# Nanobody edits against Micromonospora flavin reductase

Target, flavin reductase from Micromonospora: MVPADDRRRGACGRTAAPLMPHANPHLPVRPIWLCRACGHPWPCGAARLTLLVEYRGNRTALLIYLATLKEEAAAQLTELTPATPPVNLTDRFLAWARARG

Starting nanobody, numbered sequentially along the chain: QVQLQESGGGLVAAGGSLRLSCAASGNISDIFLMGWYRQAPGKERELVASITTGGIIYYADSVKGRFTISRDNAKNTVYLAMASLKPEDTAVYYCAAYDRPFLLSSNPDSTKGLYWGQGTQVTVSS

Structure prediction before any mutation:
């Protein structure tokens, strides 16, 4: 009798290294959407560069991802400041990624 | 113009406690968020904790359960109570304050509306 899971437990001559922690310290802090490293509105300049490198050759995937984040940020920032909702979030999240070098 | 004055840093043994203070003065009516960053030698600065005027709080994962941020509205002062301190908490701690328009800005290169204190050293000995 062979359990189905035994097929996936090969004798491993190498231990899988832990995935490197994400090296980019320029990540957003929810719900305020500031960069946790530099304190500027996220995506900060460094985060933008990292994302362009990570998505090299796949600009469409980057834009879809950023559009999703923009929607989340809009909701969260509006809850923080209902009398003064955020403006220009399309510029903040998307315009720089549509611009190509 | 906003001036931020930190106090409360120093040398403390591992497992000990410190309480940092940051008093804001000047044109503070638009200040919406205050918080603490830290920078250890050779490392990038990182956000430790922040608090909005409405009481919404953020903590870095590395300090959750050990640090508490609070605010005294009458004194325009934010506090960071640090407990169970570890040698890896050794850093210069900087107070930061953000006015509301800066939080909503689309320009990541602008520094208008972001204010920094001069920093206070925290050293945790083993």

All structures and binding outcomes here come from computation, not from experimental measurement.

## p.Leu33Gln and p.Tyr58Trp

Computed binding goes down with p.Leu33Gln in CDR1 and p.Tyr58Trp in CDR2. The new residues keep their predecessors' target partners, Ile32 and Val29 respectively, while binder Tyr98 loses its hydrogen bond to the backbone of target Gly39. Polar glutamine may suit Ile32 less well than leucine does, but either edit could be responsible. The starting design remains the incumbent.

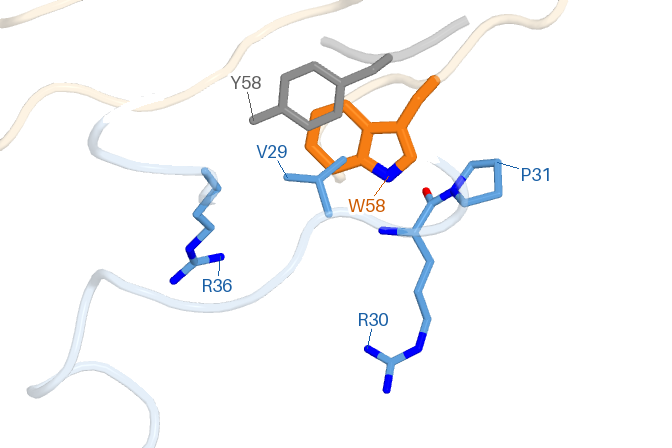
p.Tyr58Trp beside target Val29, Arg30, Pro31 and Arg36, with the old side chain gray, the new one orange and target residues blue. Here and below, any dashes link polar atoms that lie close in one sampled model; a bond that most other predictions lack is treated as absent in the text.

## p.Ser50Ala and p.Ser105Pro

Pairing p.Ser50Ala in CDR2 with p.Ser105Pro in CDR3 lowers computed binding. Position 50 only grazes target Ile32 either way. Pro105 settles against target Pro41, and binder Tyr37 gains a hydrogen bond to the target's Cys35 backbone, but binder Leu103 leaves target Leu34. Proline's rigid ring may reshape CDR3 unfavorably. Neither edit is kept.

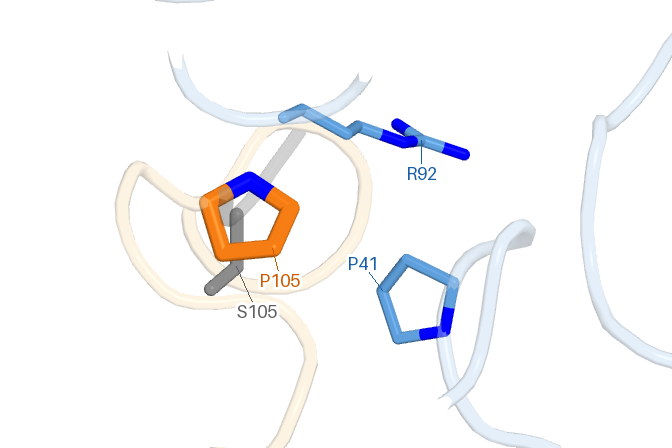
p.Ser105Pro with target Pro41 and Arg92.

## p.Tyr98Phe and p.Asp99Thr

With p.Tyr98Phe and p.Asp99Thr, both in CDR3, computed binding goes up. Phe98 still rests on target Leu34 and Gly39, though without a hydroxyl it cannot hydrogen-bond to the Gly39 backbone. Position 99 has no lasting target contact before or after. Binder Tyr37 now hydrogen-bonds to the target's Cys35 backbone and meets its Ala37, and binder Phe102 reaches Gly39. This suggests a closer fit along that target loop, although the credit cannot be divided between the edits. The mutant becomes the incumbent.

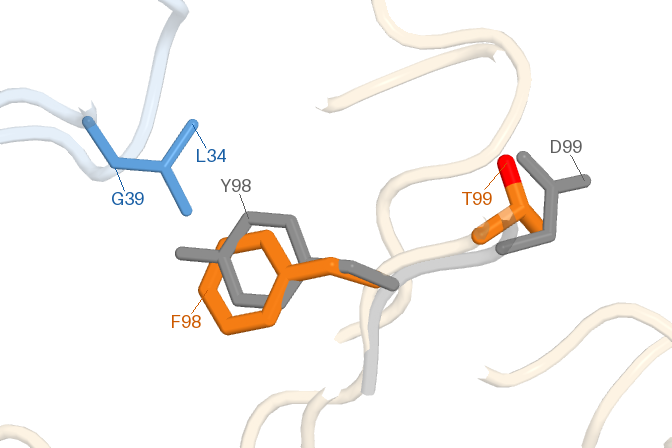
p.Tyr98Phe and p.Asp99Thr with target Leu34 and Gly39.

## p.Leu104Arg

Computed binding goes down sharply with p.Leu104Arg in CDR3. The incumbent's Leu104 lies against target Leu77, Thr84 and Pro86, whereas the mutant cannot be placed on the target with confidence. A long, charged side chain is probably hard to accommodate on this largely nonpolar patch. Leucine stays.

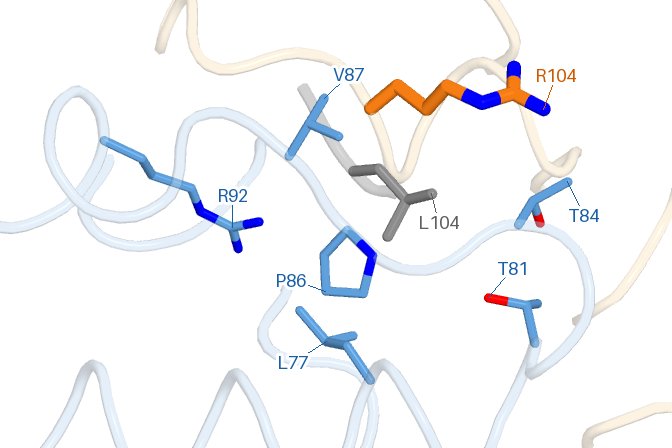
p.Leu104Arg among target Leu77, Thr81, Thr84, Pro86, Val87 and Arg92.

## p.Leu114Met

The CDR3 edit p.Leu114Met raises computed binding. Leucine touches target His40, and methionine covers both His40 and Gly39. Its flexible, unbranched chain plausibly follows the loop more closely, particularly where glycine leaves the backbone exposed. Met114 joins the incumbent.

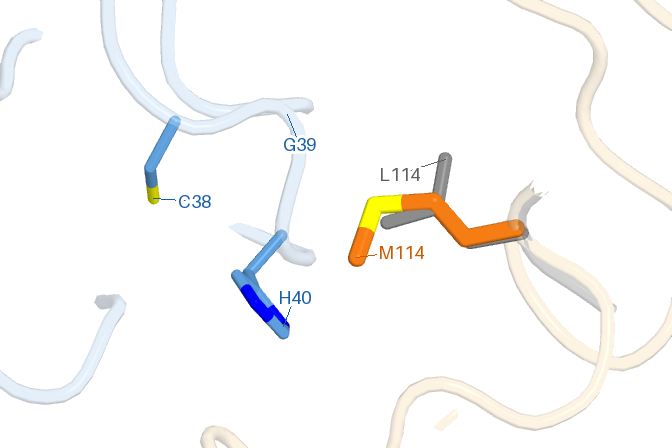
p.Leu114Met beside target Cys38, Gly39 and His40.

## p.Ser50Arg and p.Leu104Arg

Combining p.Ser50Arg with p.Leu104Arg sends computed binding far down. In the incumbent, Ser50 skims target Ile32 and Leu104 sits on target Leu77 and Pro86; the mutant has no reliable modelled arrangement. Arg104 alone is enough for such a drop, so little can be learned about Arg50. Both edits are discarded.

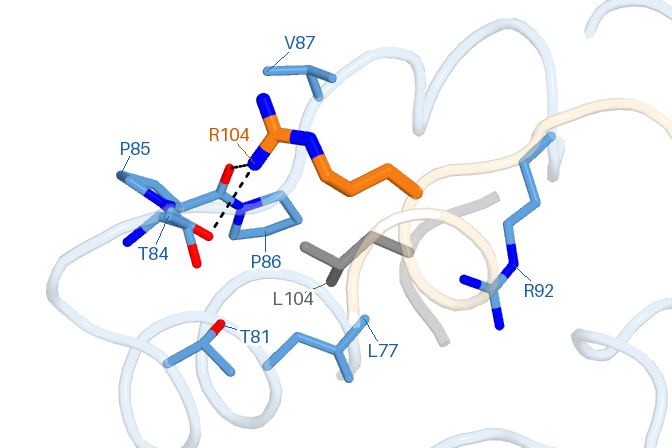
p.Leu104Arg with target Leu77, Thr81, Thr84, Pro85, Pro86, Val87 and Arg92.

## p.Ser105Val

On its own, p.Ser105Val brings computed binding down. Binder Ser105 makes a backbone hydrogen bond to target Arg92, which valine trades for contact with target Pro41. Binder Leu103 and Leu104 both leave target Leu77, and binder Ser106 leaves target Asp91. As with proline here, reaching Pro41 seems to come at the expense of neighboring CDR3 contacts. The incumbent keeps serine.

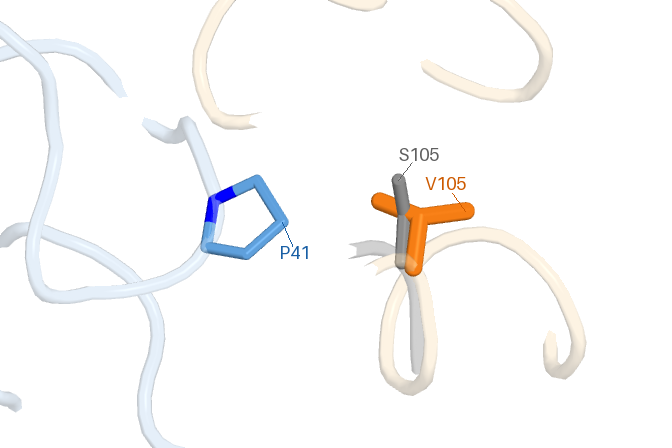
p.Ser105Val next to target Pro41.

## p.Ile56Thr and p.Arg100Leu

Computed binding goes up when p.Ile56Thr in CDR2 accompanies p.Arg100Leu in CDR3. Thr56 retains isoleucine's contact with Leu80 on a target helix. Leu100 keeps arginine's contact with target Thr81 and adds Thr84, and the methyl groups of these threonines may suit a compact nonpolar partner. Binder Ser106 gains a hydrogen bond to the target's Asn88 backbone but leaves its Asp91, while binder Tyr37 leaves target Gly39. Neither edit is isolated, and both enter the incumbent.

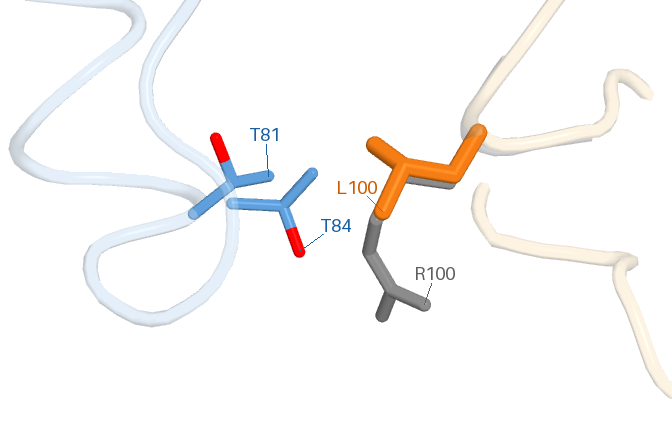
p.Arg100Leu with target Thr81 and Thr84.

## p.Phe98Tyr and p.Ser105Gly

For p.Phe98Tyr with p.Ser105Gly, computed binding goes down steeply. Tyr98 keeps target Leu34 and Gly39 without recovering its original hydrogen bond. Gly105 makes a backbone hydrogen bond to target Arg92, which serine only brushes in this incumbent. Elsewhere, binder Glu46 loses its salt bridge to target Arg36, binder Phe102 leaves target Gly39, and binder Ser106 loses its bond to target Asn88. An unpartnered hydroxyl, a looser CDR3 or both could be the cause. The incumbent stands.

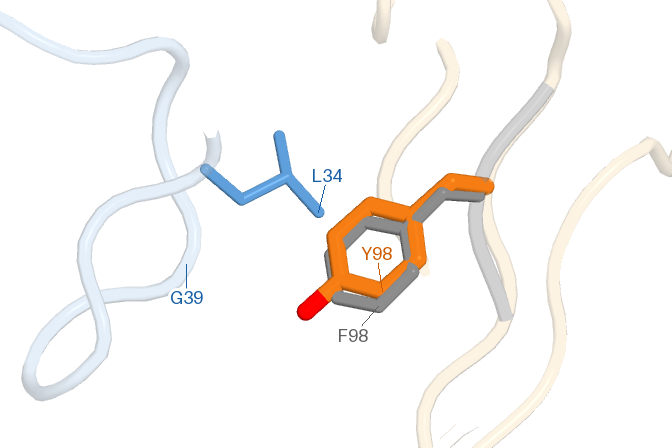
p.Phe98Tyr against target Leu34 and Gly39.

## p.Met114Phe

The single edit p.Met114Phe takes computed binding down. Phenylalanine keeps methionine's target partners, Gly39 and His40, and adds Cys38. Binder Leu47 and Thr56 also gain contact with target Arg36 and Pro31, respectively. These additions do not explain the decline; a rigid ring may simply fit less comfortably than methionine, which is retained.

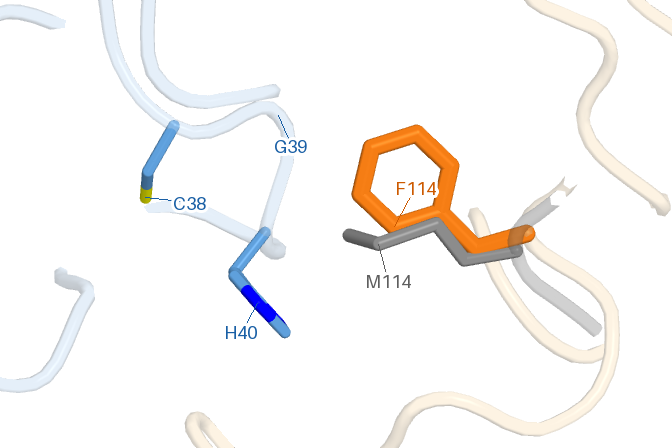
p.Met114Phe beside target Cys38, Gly39 and His40.

## p.Thr52Val and p.Phe98Leu

A mutant carrying p.Thr52Val in CDR2 and p.Phe98Leu shows lower computed binding. Position 52 stays at the fringe of target Ile32 and Leu80. Leu98 holds target Leu34 but misses Gly39, perhaps because it lacks the ring's reach. Binder Tyr37 picks up Gly39, among other gains, but binder Leu104 leaves target Leu77 and binder Ser106 loses its bond to target Asn88. Neither edit goes forward.

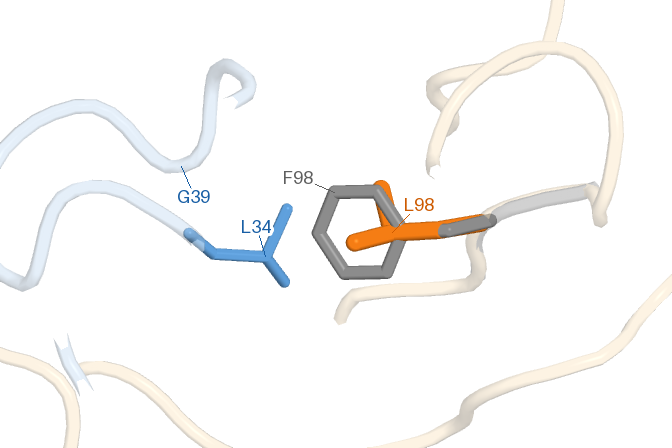
p.Phe98Leu with target Leu34 and Gly39.

## p.Phe102Asn and p.Asp109Lys

Computed binding goes down after the CDR3 edits p.Phe102Asn and p.Asp109Lys. Phe102 spans target Gly39, His40 and Pro41, while the smaller, polar asparagine merely brushes Pro41. Position 109 stays marginal to target His40 despite its reversed charge. The salt bridge to target Arg36, the bond to target Asn88 and binder Leu104's contact with target Pro86 also disappear. Losing the ring is the likelier cause, though it is not tested alone. The incumbent is unchanged.

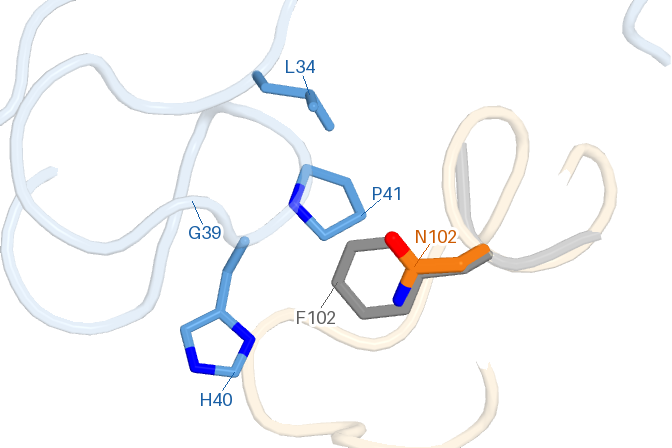
p.Phe102Asn near target Leu34, Gly39, His40 and Pro41.

## p.Leu33Glu and p.Leu104Met

Together, p.Leu33Glu and p.Leu104Met push computed binding down. Glu33 still meets target Ile32, placing a charge beside a hydrocarbon side chain. Met104 keeps target Pro86 but exchanges Leu77 for Thr81. Binder Phe32 leaves target Leu80, and the hydrogen bond to target Cys35 and salt bridge to target Arg36 are lost. Either edit could be disturbing the fit, and both leucines stay.

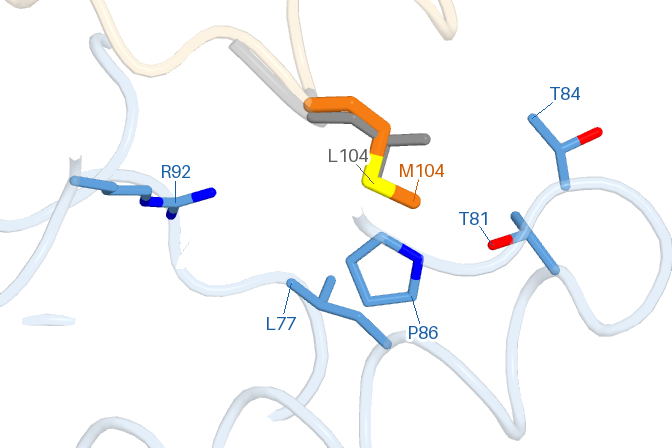
p.Leu104Met among target Leu77, Thr81, Thr84, Pro86 and Arg92.

## p.Phe102Pro and p.Leu103Tyr

The adjacent CDR3 edits p.Phe102Pro and p.Leu103Tyr drive computed binding down a long way. Pro102 has no stable target contact, abandoning Gly39, His40 and Pro41. Tyr103 keeps target Ile32 and Leu34, reaches Leu77 and hydrogen-bonds to the Ile32 backbone, but lacks leucine's backbone bond to target Arg92. The bond to target Asn88 also goes. Tyrosine's gains apparently cannot offset the missing Phe102 ring and a constrained backbone, although its own bulk may contribute. The mutant is set aside.

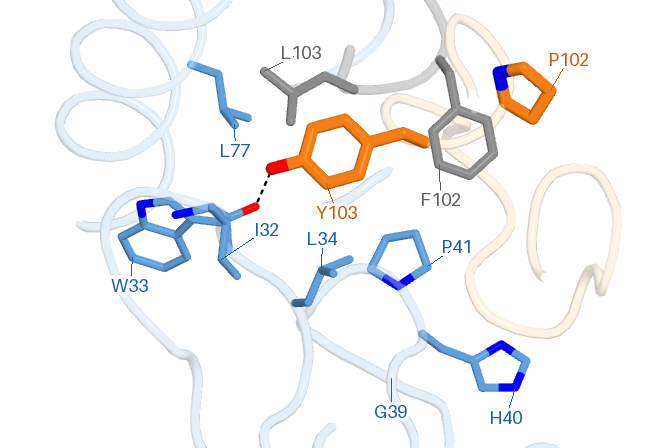
p.Leu103Tyr and p.Phe102Pro with target Ile32, Trp33, Leu34, Gly39, His40, Pro41 and Leu77.

## p.Leu33Ile and p.Tyr58His

With p.Leu33Ile and p.Tyr58His, computed binding holds about level. Ile33 preserves a nonpolar contact with target Ile32. His58 stays on target Val29 and adds a hydrogen bond to the target's Arg30 backbone. New contacts with target Arg36 and Pro31 may balance the loss of the Arg36 salt bridge and of binder Leu104's contact with target Leu77. The pair is tolerated but not adopted.

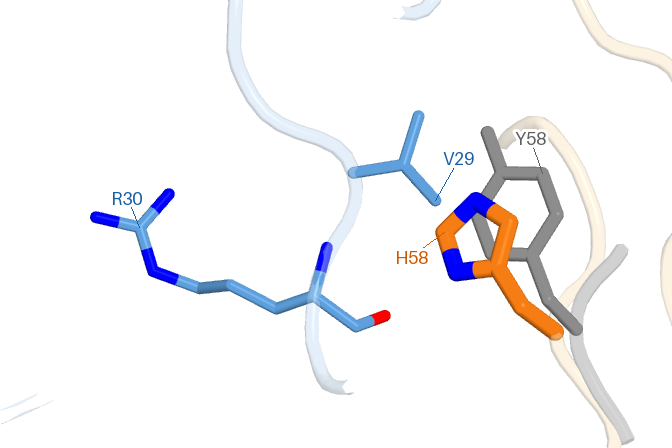
p.Tyr58His with target Val29 and Arg30.

## p.Phe98Tyr and p.Leu100Arg

Restoring the starting residues through p.Phe98Tyr and p.Leu100Arg makes computed binding go down heavily. Tyr98 keeps target Leu34 but loses Gly39, and Arg100 keeps target Thr81 but loses Thr84. The bond to target Asn88 disappears, while contacts with target Pro31 and Arg92 appear. Both reversions to Tyr98 accompany large drops, which points toward phenylalanine here, though each comes with another edit. Phe98 and Leu100 remain.

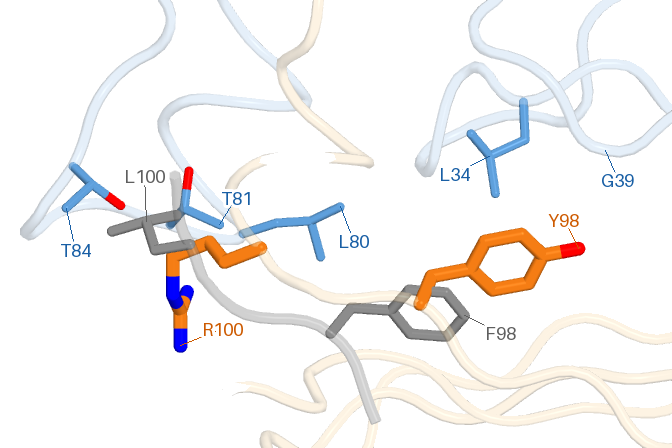
p.Leu100Arg and p.Phe98Tyr with target Leu34, Gly39, Leu80, Thr81 and Thr84.

## p.Ser106Asn

The CDR3 edit p.Ser106Asn leaves computed binding essentially unchanged. Asparagine still lies against target Arg92 but lacks serine's hydrogen bonds to target Arg48 and Asn88, and the salt bridge to target Arg36 is absent too. The contacts do not explain the tie, which suggests these polar links are not essential. The incumbent keeps Ser106.

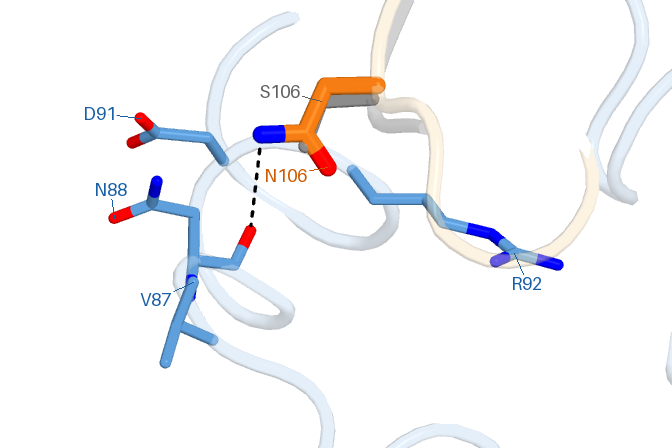
p.Ser106Asn near target Val87, Asn88, Asp91 and Arg92.

## The resulting design

The best design carries p.Ile56Thr, p.Tyr98Phe, p.Asp99Thr, p.Arg100Leu and p.Leu114Met. Its computed binding is far above that of the starting nanobody, and its interface is predicted with confidence.

Final sequence: QVQLQESGGGLVAAGGSLRLSCAASGNISDIFLMGWYRQAPGKERELVASITTGGTIYYADSVKGRFTISRDNAKNTVYLAMASLKPEDTAVYYCAAFTLPFLLSSNPDSTKGMYWGQGTQVTVSS

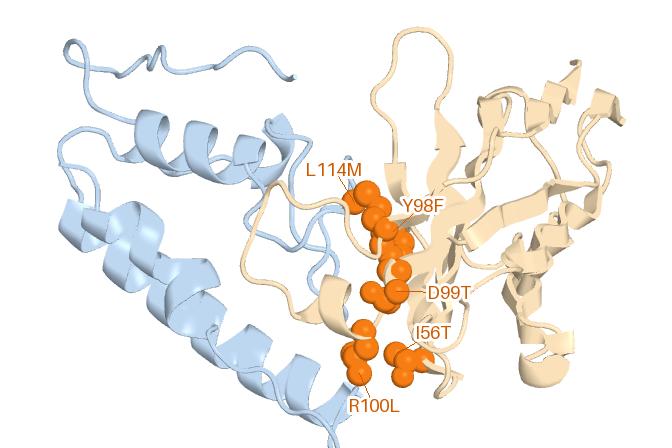
The whole final complex, with the target pale blue, the binder pale orange and side chains that differ from the start as orange spheres.

## What this target wants

The predictions favor nonpolar CDR3 side chains over the target loop from Ile32 to Pro41: binder Phe98 on Leu34 and Gly39, Phe102 across Gly39 to Pro41, Leu103 on Ile32 and Leu34, and flexible Met114 on Gly39 and His40. At the target's Leu77 to Pro86 stretch, they favor leucine at binder positions 100 and 104, with binder Phe32 and Thr56 covering target Leu80. Serine fares best at binder position 105, and leucine or isoleucine suits position 33. The evidence is firmest at 104, 105 and 114, where single edits change the outcome.

In the final model, binder Pro108 and Ser110 add backbone hydrogen bonds to target His40, and framework Tyr37 and Leu47 hydrogen-bond to the target backbone at Cys35 and Arg36. The salt bridge from binder Glu46 and the hydrogen bonds from binder Ser106 look more dispensable.

The predictions argue most clearly against binder Arg104, and also against Val105 and Phe114. From paired edits, they caution against replacing Phe98 or Phe102, restoring Arg100, placing proline or glycine at 105, or making position 33 polar. Added contacts do not guarantee higher computed binding, especially when CDR3 gives up its existing nonpolar fit to make them.